Substitutions in an antibody Fv against a DUF3892 domain-containing protein

Target, a DUF3892 domain-containing protein from Eubacteriales: MDIREVKVNAAGEVTDVMINGNTYSMEKAVQFAKSGIIEGAKISARENGEHYISHLGDMELTQLPKFV

Starting Fv, numbered sequentially along each chain: VH: EVQLVESGGGLVQPGGSLRLSCAASGFTISSYRIHWVRQAPGKGLEWVASINPSGSYTYYADSVKGRFTISADTSKNTAYLQMNSLRAEDTAVYYCARDEFDEEYYDAQIAYWGQGTLVTVSS VL: DIQMTQSPSSLSASVGDRVTITCRASQSDLGTFAWYQQKPGKAPKLLIYSTDNLQSGVPSRFSGSRSGTDFTLTISSLQPEDFATYYCQQRLQQTITFGQGTKVEIK

In silico complex, binder last:
């Protein structure tokens, strides 16, 4: 599964991702990443302990094209 | 019927090479993640390698990195494990296995296994 | 580095006994967790995935649970066909690790 585009909030944090034309919340995307099906995905923790995908390999997720 | 059949095991000397095959039937190999998992005689399971559905990403256990290469040939519906610089500790039954993805729980799990092929590395 | 400690390494039990097998996983929040059964000369069989979800066709006497970093497989009433070796397995993104196994033998 490949993340192609992201949606960001006013703080610049990724809230949603697009995979194969479907939109998923960051929470669901993290579940996919835990199973290893999102290639290169790196899971990090926010200060409040919430997990999120920070990178695809060396690329920060925020560098991907944005959708509305 | 989903089926995985391993072949190519045998006796090989230390430092030698061997190529294992995993023939898939009942599914298209390029649609699923494939794994190799080995089990030394009387020992537990050890993950060896994985390849993603497109074949563009491969993953290896540290114990085999640089020596083993996983690959797939979609035209033959077959995955392979090329094993080079073999050592006595590589002696094991080698299983080919396929992931199943559960959309309800968003979890991938190894649900289909072959019957294994024995590799013996001995002088 | 992923470390899983499976215990016990073996146990003896009678038909009808409650059996409990435990794995400790050091990075349990970053991955997924499963249990496998293996009989001599056979390939492993998936029993439990996502910690506590029963694979299709697996009897309801098998259950999985988690407490912190400890994952438990329970067989509520051991049957003759349950004498086998059991493995826990963790998947941390692209890395897969198995426990060392627990052999369940007839007393």
């Amino acid at each position: 599964m490949d993340i192609r585009e992201v949606k960001v909030n006013a703080a610049g944090e990724v809230t949603d991702v697009m995979i194969n034309g479907n939109t998923y919340s960051m929470e669901k995307a993290v579940q996919f990443a835990k199973s290893g099906i999102i290639e290169g995905a790196k899971i990090s923790a926010r200060e409040n302990g919430e997990h999120y995908i920070s990178h695809l390999g060396d690329m920060e997720l925020t560098q991907l094209p944005k959708f509305v | 019927e989903v089926q995985l059949v391993e072949s190519g095991g045998g006796l090989v000397q230390p430092g030698g090479s061997l190529r294992l095959s995993c023939a898939a039937s009942g599914f298209t190999i390029s649609s699923y993640r494939i794994h190799w998992v080995r089990q030394a005689p009387g020992k537990g399971l050890e993950w060896v390698a994985s390849i993603n559905p497109s074949g563009s990403y491969t993953y290896y256990a540290d114990s085999v990195k640089g020596r083993f290469t996983i690959s797939a040939d979609t035209s033959k519906n077959t995955a392979y494990l090329q094993m080079n610089s073999l050592r006595a500790e590589d002696t094991a039954v080698y299983y080919c296995a396929r992931d199943e993805f559960d959309e309800e729980y968003y979890d991938a799990q190894i649900a289909y296994w072959g019957q294994g092929t024995l590799v013996t590395v001995s002088s | 580095d992923i470390q899983m400690t499976q215990s016990p390494s073996s146990l003896s039990a009678s038909v009808g006994d409650r059996v409990t097998i435990t794995c400790r996983a050091s990075q349990s929040d970053l991955g997924t967790f499963a249990w496998y059964q293996q009989k001599p000369g056979k390939a492993p069989k998936l029993l439990i995935y996502s910690t506590d979800n029963l694979q299709s066709g697996v009897p309801s006497r098998f259950s999985g649970s988690r407490s912190g970093t400890d994952f438990t497989l329970t067989i509520s009433s051991l049957q003759p066909e349950d004498f086998a070796t059991y493995y826990c397995q963790q998947r941390l993104q692209q890395t897969i690790t198995f426990g060392q196994g627990t052999k369940v033998e007839i007393k």

Every structure and binding effect described here is a computational prediction, not a measurement.

1. We begin with VL p.Arg91Tyr in CDR-L3, and the predicted call is reduced binding. Arg91 lies against target Ser35, at the end of a helix, and hydrogen-bonds to its backbone. The tyrosine variant cannot be placed reliably on the target; perhaps a rigid ring fits poorly where a flexible chain did. Arg91 stays.

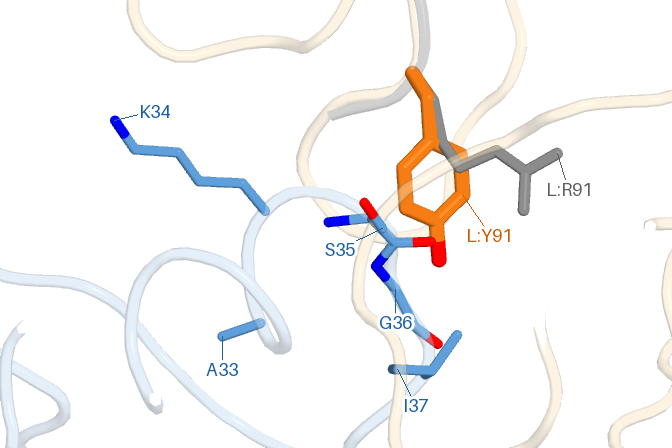
VL p.Arg91Tyr, overlaid on the earlier design's pose near target Lys34, Ser35 and Gly36, with the old side chain gray, the new one orange and target residues blue. Dashes in these pictures mark polar contacts in a single prediction; the text counts only contacts that most of the models share.

2. For this binder, VL p.Thr32Val in CDR-L1 is predicted to be binding-neutral. Threonine rests against target Lys34 and Ser35, while the similarly shaped valine keeps only Lys34. VL Gln94 also trades a hydrogen bond to the target Ile38 backbone for packing against Gly36. The hydroxyl seems dispensable, but with nothing gained, Thr32 remains.

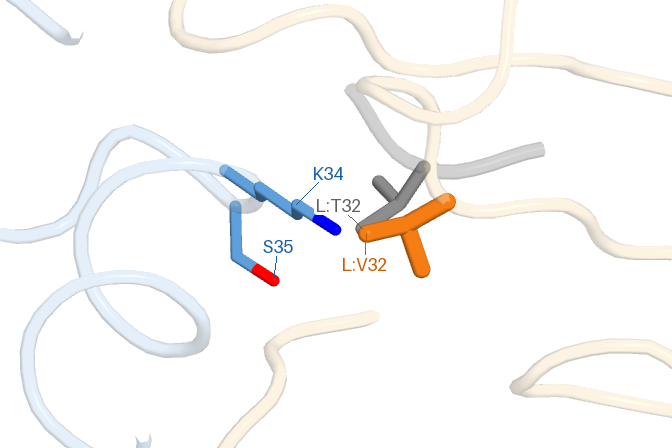
VL p.Thr32Val beside target Lys34 and Ser35.

3. VH p.Asp107Leu in CDR-H3 is likely neutral for binding, relative to the working design. Aspartate only grazes target Ser35, whereas leucine settles against Gln31 on the same helix, and VL Gln94 again meets target Gly36. Hydrophobic contact with a polar residue apparently earns little, and the substitution is dropped.

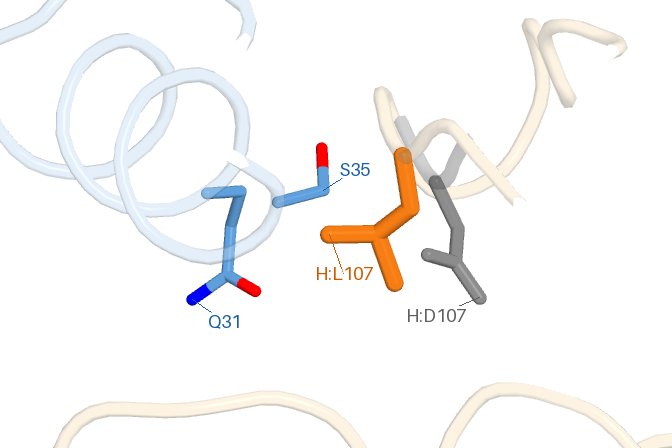
VH p.Asp107Leu beside target Gln31 and Ser35.

4. Next is VH p.Glu100Asp in CDR-H3, where the prediction is enhanced binding. The side chain keeps its charge and loses a methylene. Neither version touches the target consistently, so contacts do not explain the gain, though an effect on loop shape is possible. Asp100 enters the working design.

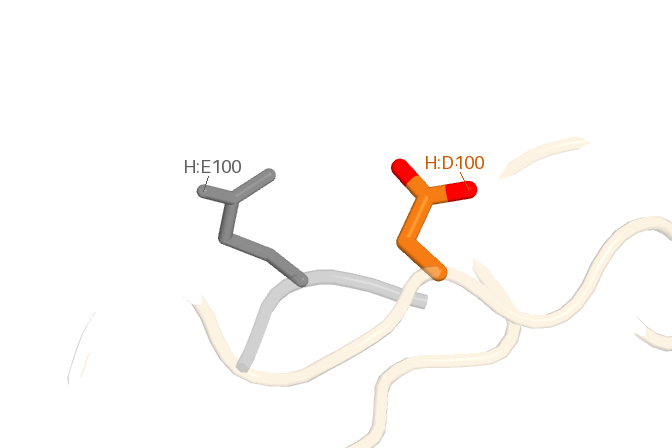
VH p.Glu100Asp, with no target residue near enough to draw.

5. Together, VH p.Asp107Leu, VL p.Thr32Val and VL p.Leu92Glu are predicted to hinder binding. Leu107 brushes target Gln31 and Ser35, Val32 keeps the contact with Lys34, and Glu92 in CDR-L3 only skims that lysine, forming no salt bridge. New contacts from VL Leu30 and Gln93 do not compensate. Glu92 is a suspect, since the other two were neutral singly, but it is not isolated and the background has changed. None is kept.

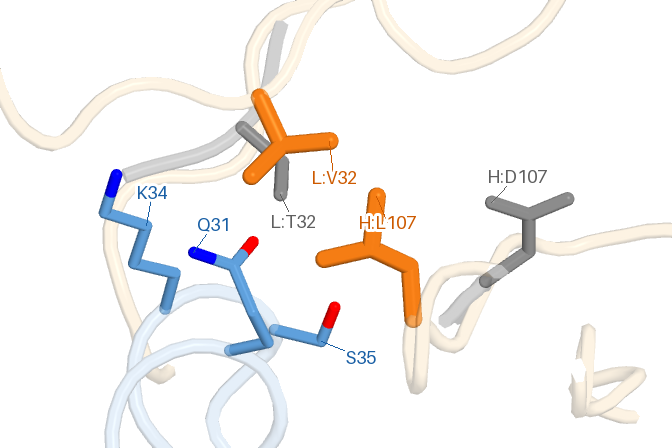
VL p.Thr32Val and VH p.Asp107Leu near target Gln31, Lys34 and Ser35.

6. The combination of VH p.Tyr105Ile, VL p.Thr51Ala and VL p.Thr95Pro is likely to be strongly detrimental to binding. These positions, in CDR-H3, CDR-L2 and CDR-L3 respectively, had no stable contact with the target, yet the variant has no dependable pose. Proline could distort the loop just beyond VL Gln93 and Gln94, although any of the three might be responsible. All are discarded.

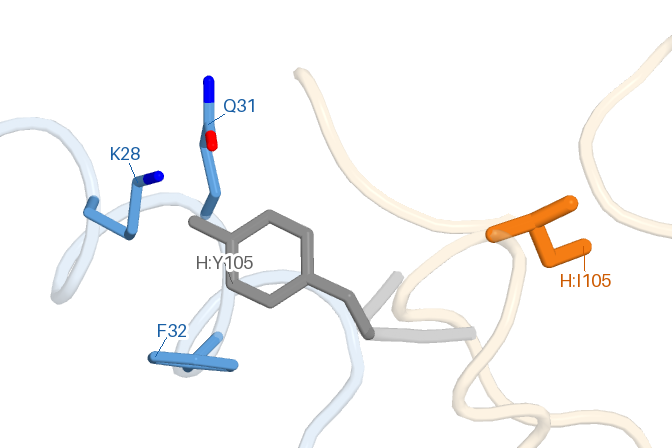
VH p.Tyr105Ile, overlaid on the earlier design's pose near target Lys28, Gln31 and Phe32.

7. For VH p.Tyr57Ile, p.Tyr105Phe and p.Tyr106His together, the predicted call is reduced binding. Tyr57 in CDR-H2 had lain against target Glu39, and Tyr106 in CDR-H3 against Gln31, while Tyr105 made no lasting contact. Losing the ring beside Glu39 may matter, but the variant's placement is too uncertain to assign a cause. The tyrosines stay.

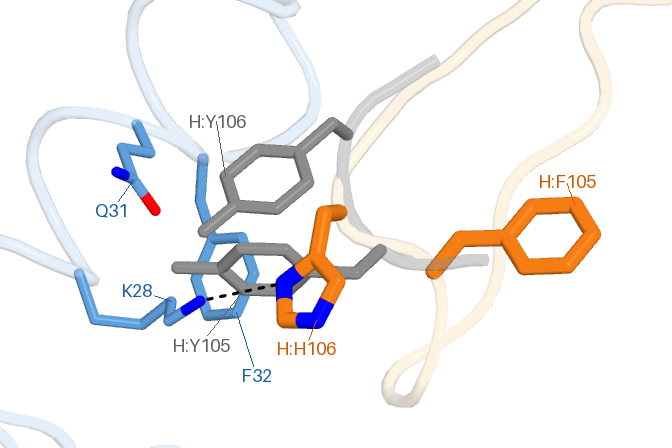
VH p.Tyr106His and p.Tyr105Phe near target Lys28, Gln31 and Phe32.

8. In this binder, VH p.Gln109His in CDR-H3 is predicted to help binding. Neither side chain engages the target, but neighbouring VH Ala108 gains a hydrogen bond from its backbone to target Ser35. VL Gln93 makes a main-chain hydrogen bond with target Lys34, and VL Gln94 packs against Gly36. Histidine may act indirectly, seating the loops around the helix end, and it is carried forward.

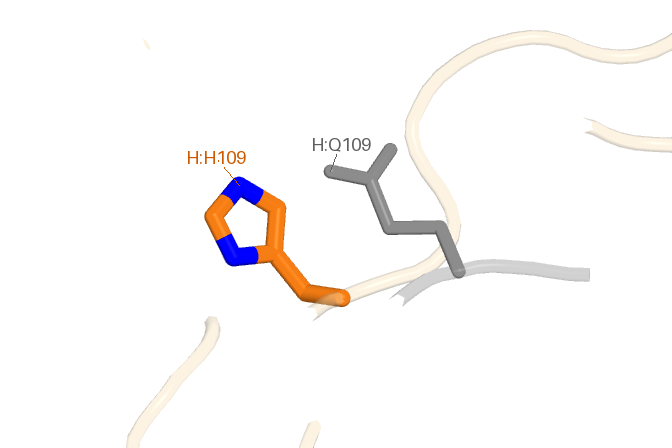
VH p.Gln109His, with no target residue within drawing range.

9. Relative to the working design, VL p.Ile96Val in CDR-L3 is likely detrimental to binding. Neither residue holds a contact with the target, so the interface offers no explanation. The missing methyl group might help support the loop within the Fv. Ile96 is retained.

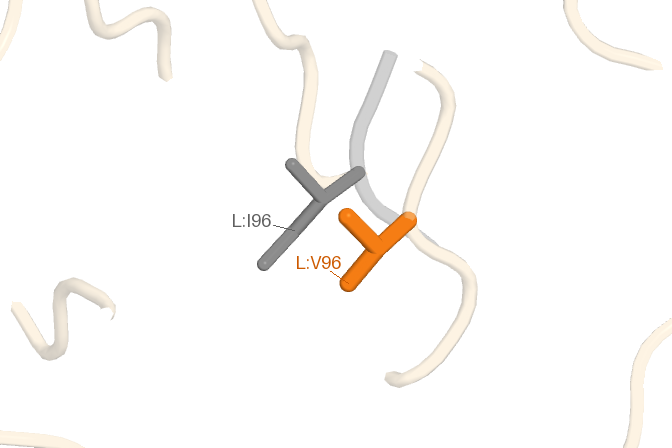
VL p.Ile96Val, with no target residue close enough to show.

10. We turn to VL p.Gly31Ala in CDR-L1, for which the prediction is enhanced binding. Glycine's faint contact with target Lys34 disappears, as does the hydrogen bond from VL Arg91 to the target Ser35 backbone. These losses cannot account for an improvement; alanine may instead restrict a flexible loop. Ala31 joins the working design.

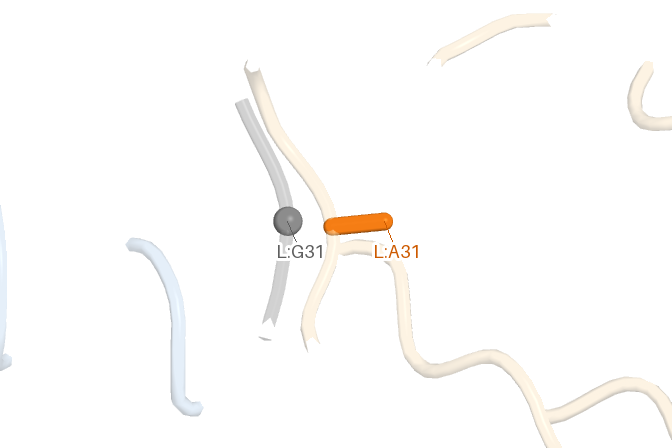
VL p.Gly31Ala, with no target residue near enough to appear.

11. Combining VH p.Gln109's replacement with two VL changes, the set VH p.His109Arg, VL p.Ala31Gly and VL p.Gln93Leu is predicted to hinder binding severely. Positions 109 and 31 remain off the target, but both lose residues that had helped. In CDR-L3, Gln93 hydrogen-bonded to the backbone of target Lys34 and Ala41 while packing against Ile43. Leucine offers only packing, against Ala33 and Ile43, and VL Gln94 loses its hold on target Gly36. Exposed backbone here plausibly needs a polar partner, though the effects cannot be separated. The set is dropped.

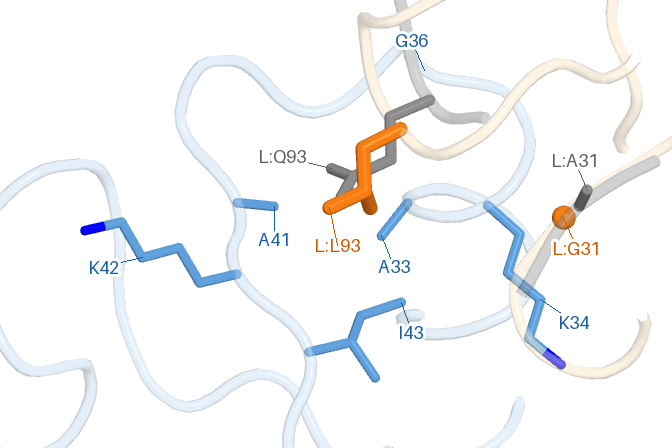
VL p.Gln93Leu and p.Ala31Gly near target Ala33, Lys34, Gly36, Ala41 and Ile43.

12. Taken together, VH p.Tyr106Gly, VH p.Ala108Leu and VL p.Asp29Asn are likely beneficial for binding. Tyr106 had hydrogen-bonded to target Lys28 and Ser35 and packed against Lys28 and Phe32; glycine merely skirts that helix. Leu108 lies against target Ser35 and Ile37, where alanine only just reached Ser35. Asn29 in CDR-L1 preserves the backbone hydrogen bond to target Lys34. Meanwhile VH Phe101 reaches target Met1, and VH Glu103 packs against and hydrogen-bonds to target Tyr24. Removing the ring may let CDR-H3 rearrange while leucine adds hydrophobic contact, but the credit belongs to the set, and all three are kept.

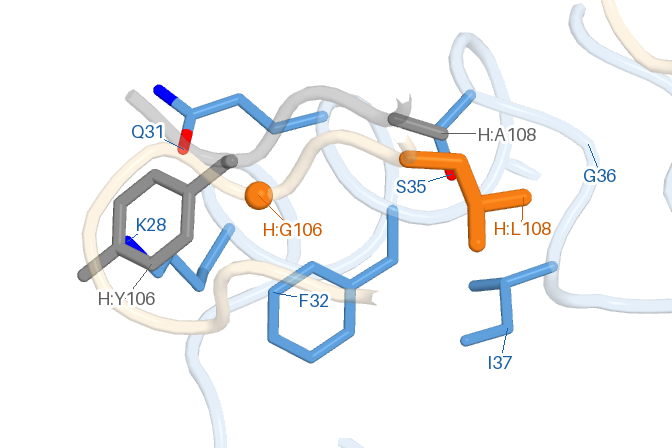
VH p.Tyr106Gly and p.Ala108Leu near target Lys28, Phe32, Ser35 and Ile37.

13. Returning to VH p.Asp107Leu, the predicted call on this background is greatly reduced binding. Both residues only graze target Ser35. VH Leu108 picks up target Gly36, but VH Glu103 no longer packs against target Tyr24 and Phe32. Since the same substitution was neutral in round 3, aspartate may matter specifically for the shape of the remodelled loop. Asp107 stays.

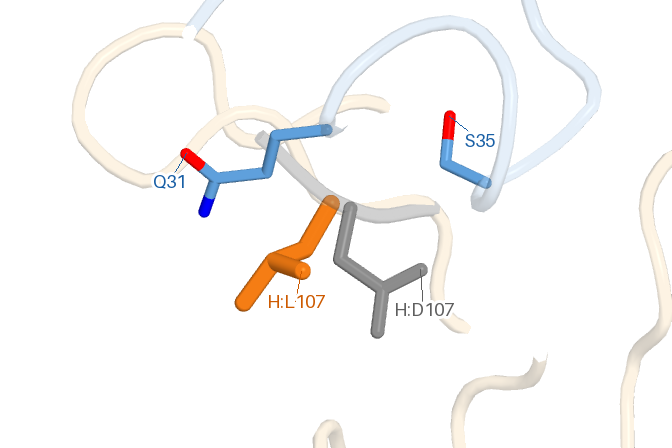
VH p.Asp107Leu near target Gln31 and Ser35.

14. For this binder, VL p.Asn29Glu in CDR-L1 is expected to leave binding about the same. The hydrogen bond to target Lys34 comes from the binder's backbone and survives, which probably explains the tolerance of a longer, charged side chain. Asn29 remains.

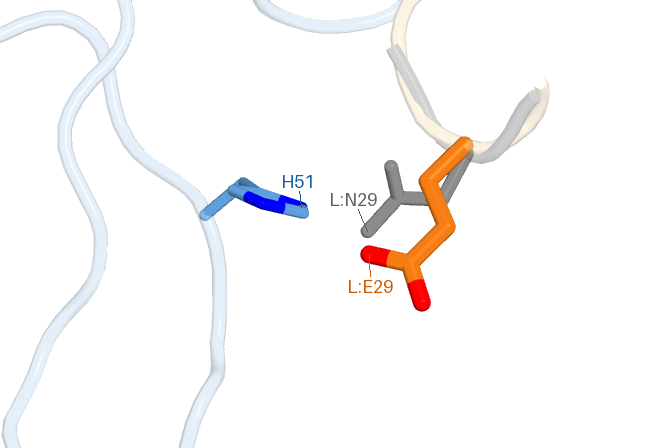
VL p.Asn29Glu beside target His51.

15. Against the working design, VH p.Tyr105Leu, p.Gly106Tyr and p.Asp107Leu in CDR-H3 are likely to be strongly detrimental to binding. Leu105 loses light contacts with target Lys28 and Gln31, while Tyr106 packs against Met1 and Phe32, and Leu107 against Ser35. VL Arg91 regains its hydrogen bond, but VH Glu103 lets go of target Tyr24 and Lys28. Leu107 was costly alone in round 13, so the other two need not be at fault. None is adopted.

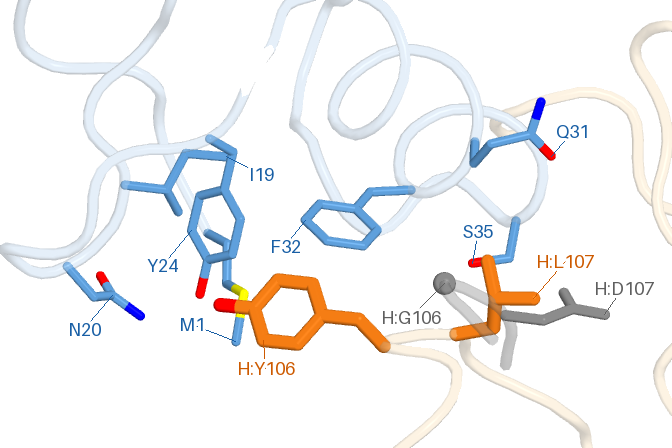
VH p.Gly106Tyr and p.Asp107Leu near target Met1, Tyr24, Gln31, Phe32 and Ser35.

The best design overall comes from round 12 and carries VH p.Glu100Asp, p.Tyr106Gly, p.Ala108Leu and p.Gln109His, with VL p.Asp29Asn and p.Gly31Ala. It is predicted to bind far better than the start, with moderate confidence in the modelled interface.

Final Fv: VH: EVQLVESGGGLVQPGGSLRLSCAASGFTISSYRIHWVRQAPGKGLEWVASINPSGSYTYYADSVKGRFTISADTSKNTAYLQMNSLRAEDTAVYYCARDDFDEEYGDLHIAYWGQGTLVTVSS VL: DIQMTQSPSSLSASVGDRVTITCRASQSNLATFAWYQQKPGKAPKLLIYSTDNLQSGVPSRFSGSRSGTDFTLTISSLQPEDFATYYCQQRLQQTITFGQGTKVEIK

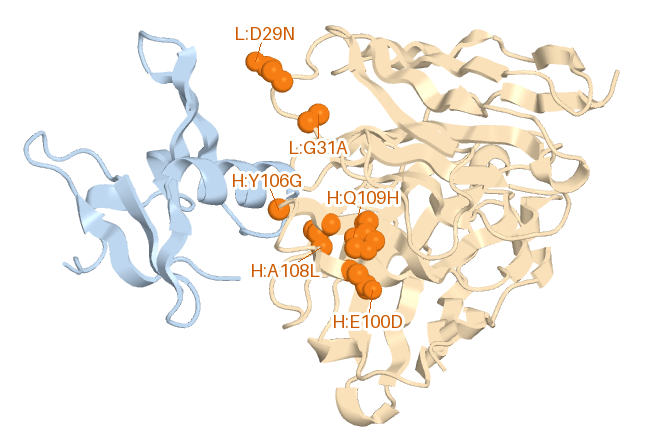
The final complex, with the target pale blue, the binder pale orange and side chains that differ from the start as orange spheres.

On this target, the predictions favor polar partners around the helix end and the loop that follows. VH Arg33 forms a salt bridge with target Glu39 and bonds to the Gly36 backbone, while VH Asn52, Tyr57 and Tyr59 surround Glu39. VL Gln93 and Gln94 hydrogen-bond to target backbone at Lys34, Gly36 and Ala41, and VL Arg91 rests against Ser35. VL position 29 contributes through its backbone and accepts asparagine or glutamate.

Hydrophobic side chains suit VH Phe101, against target Met1, Phe32 and Ile37; VH Leu108, against Ser35 and Ile37; and VL Leu30, against His51. VH Glu103 supplies a hydrogen-bond acceptor for target Tyr24, in a loop with glycine at 106. Away from direct contact, the predictions prefer VH Asp100 and His109 and VL Ala31 and Ile96.

They argue against tyrosine at VL 91, valine at VL 96 and, in the remodelled loop, leucine at VH 107. Leucine at VL 93 and proline at VL 95 also warrant caution, though each was tried only alongside other substitutions.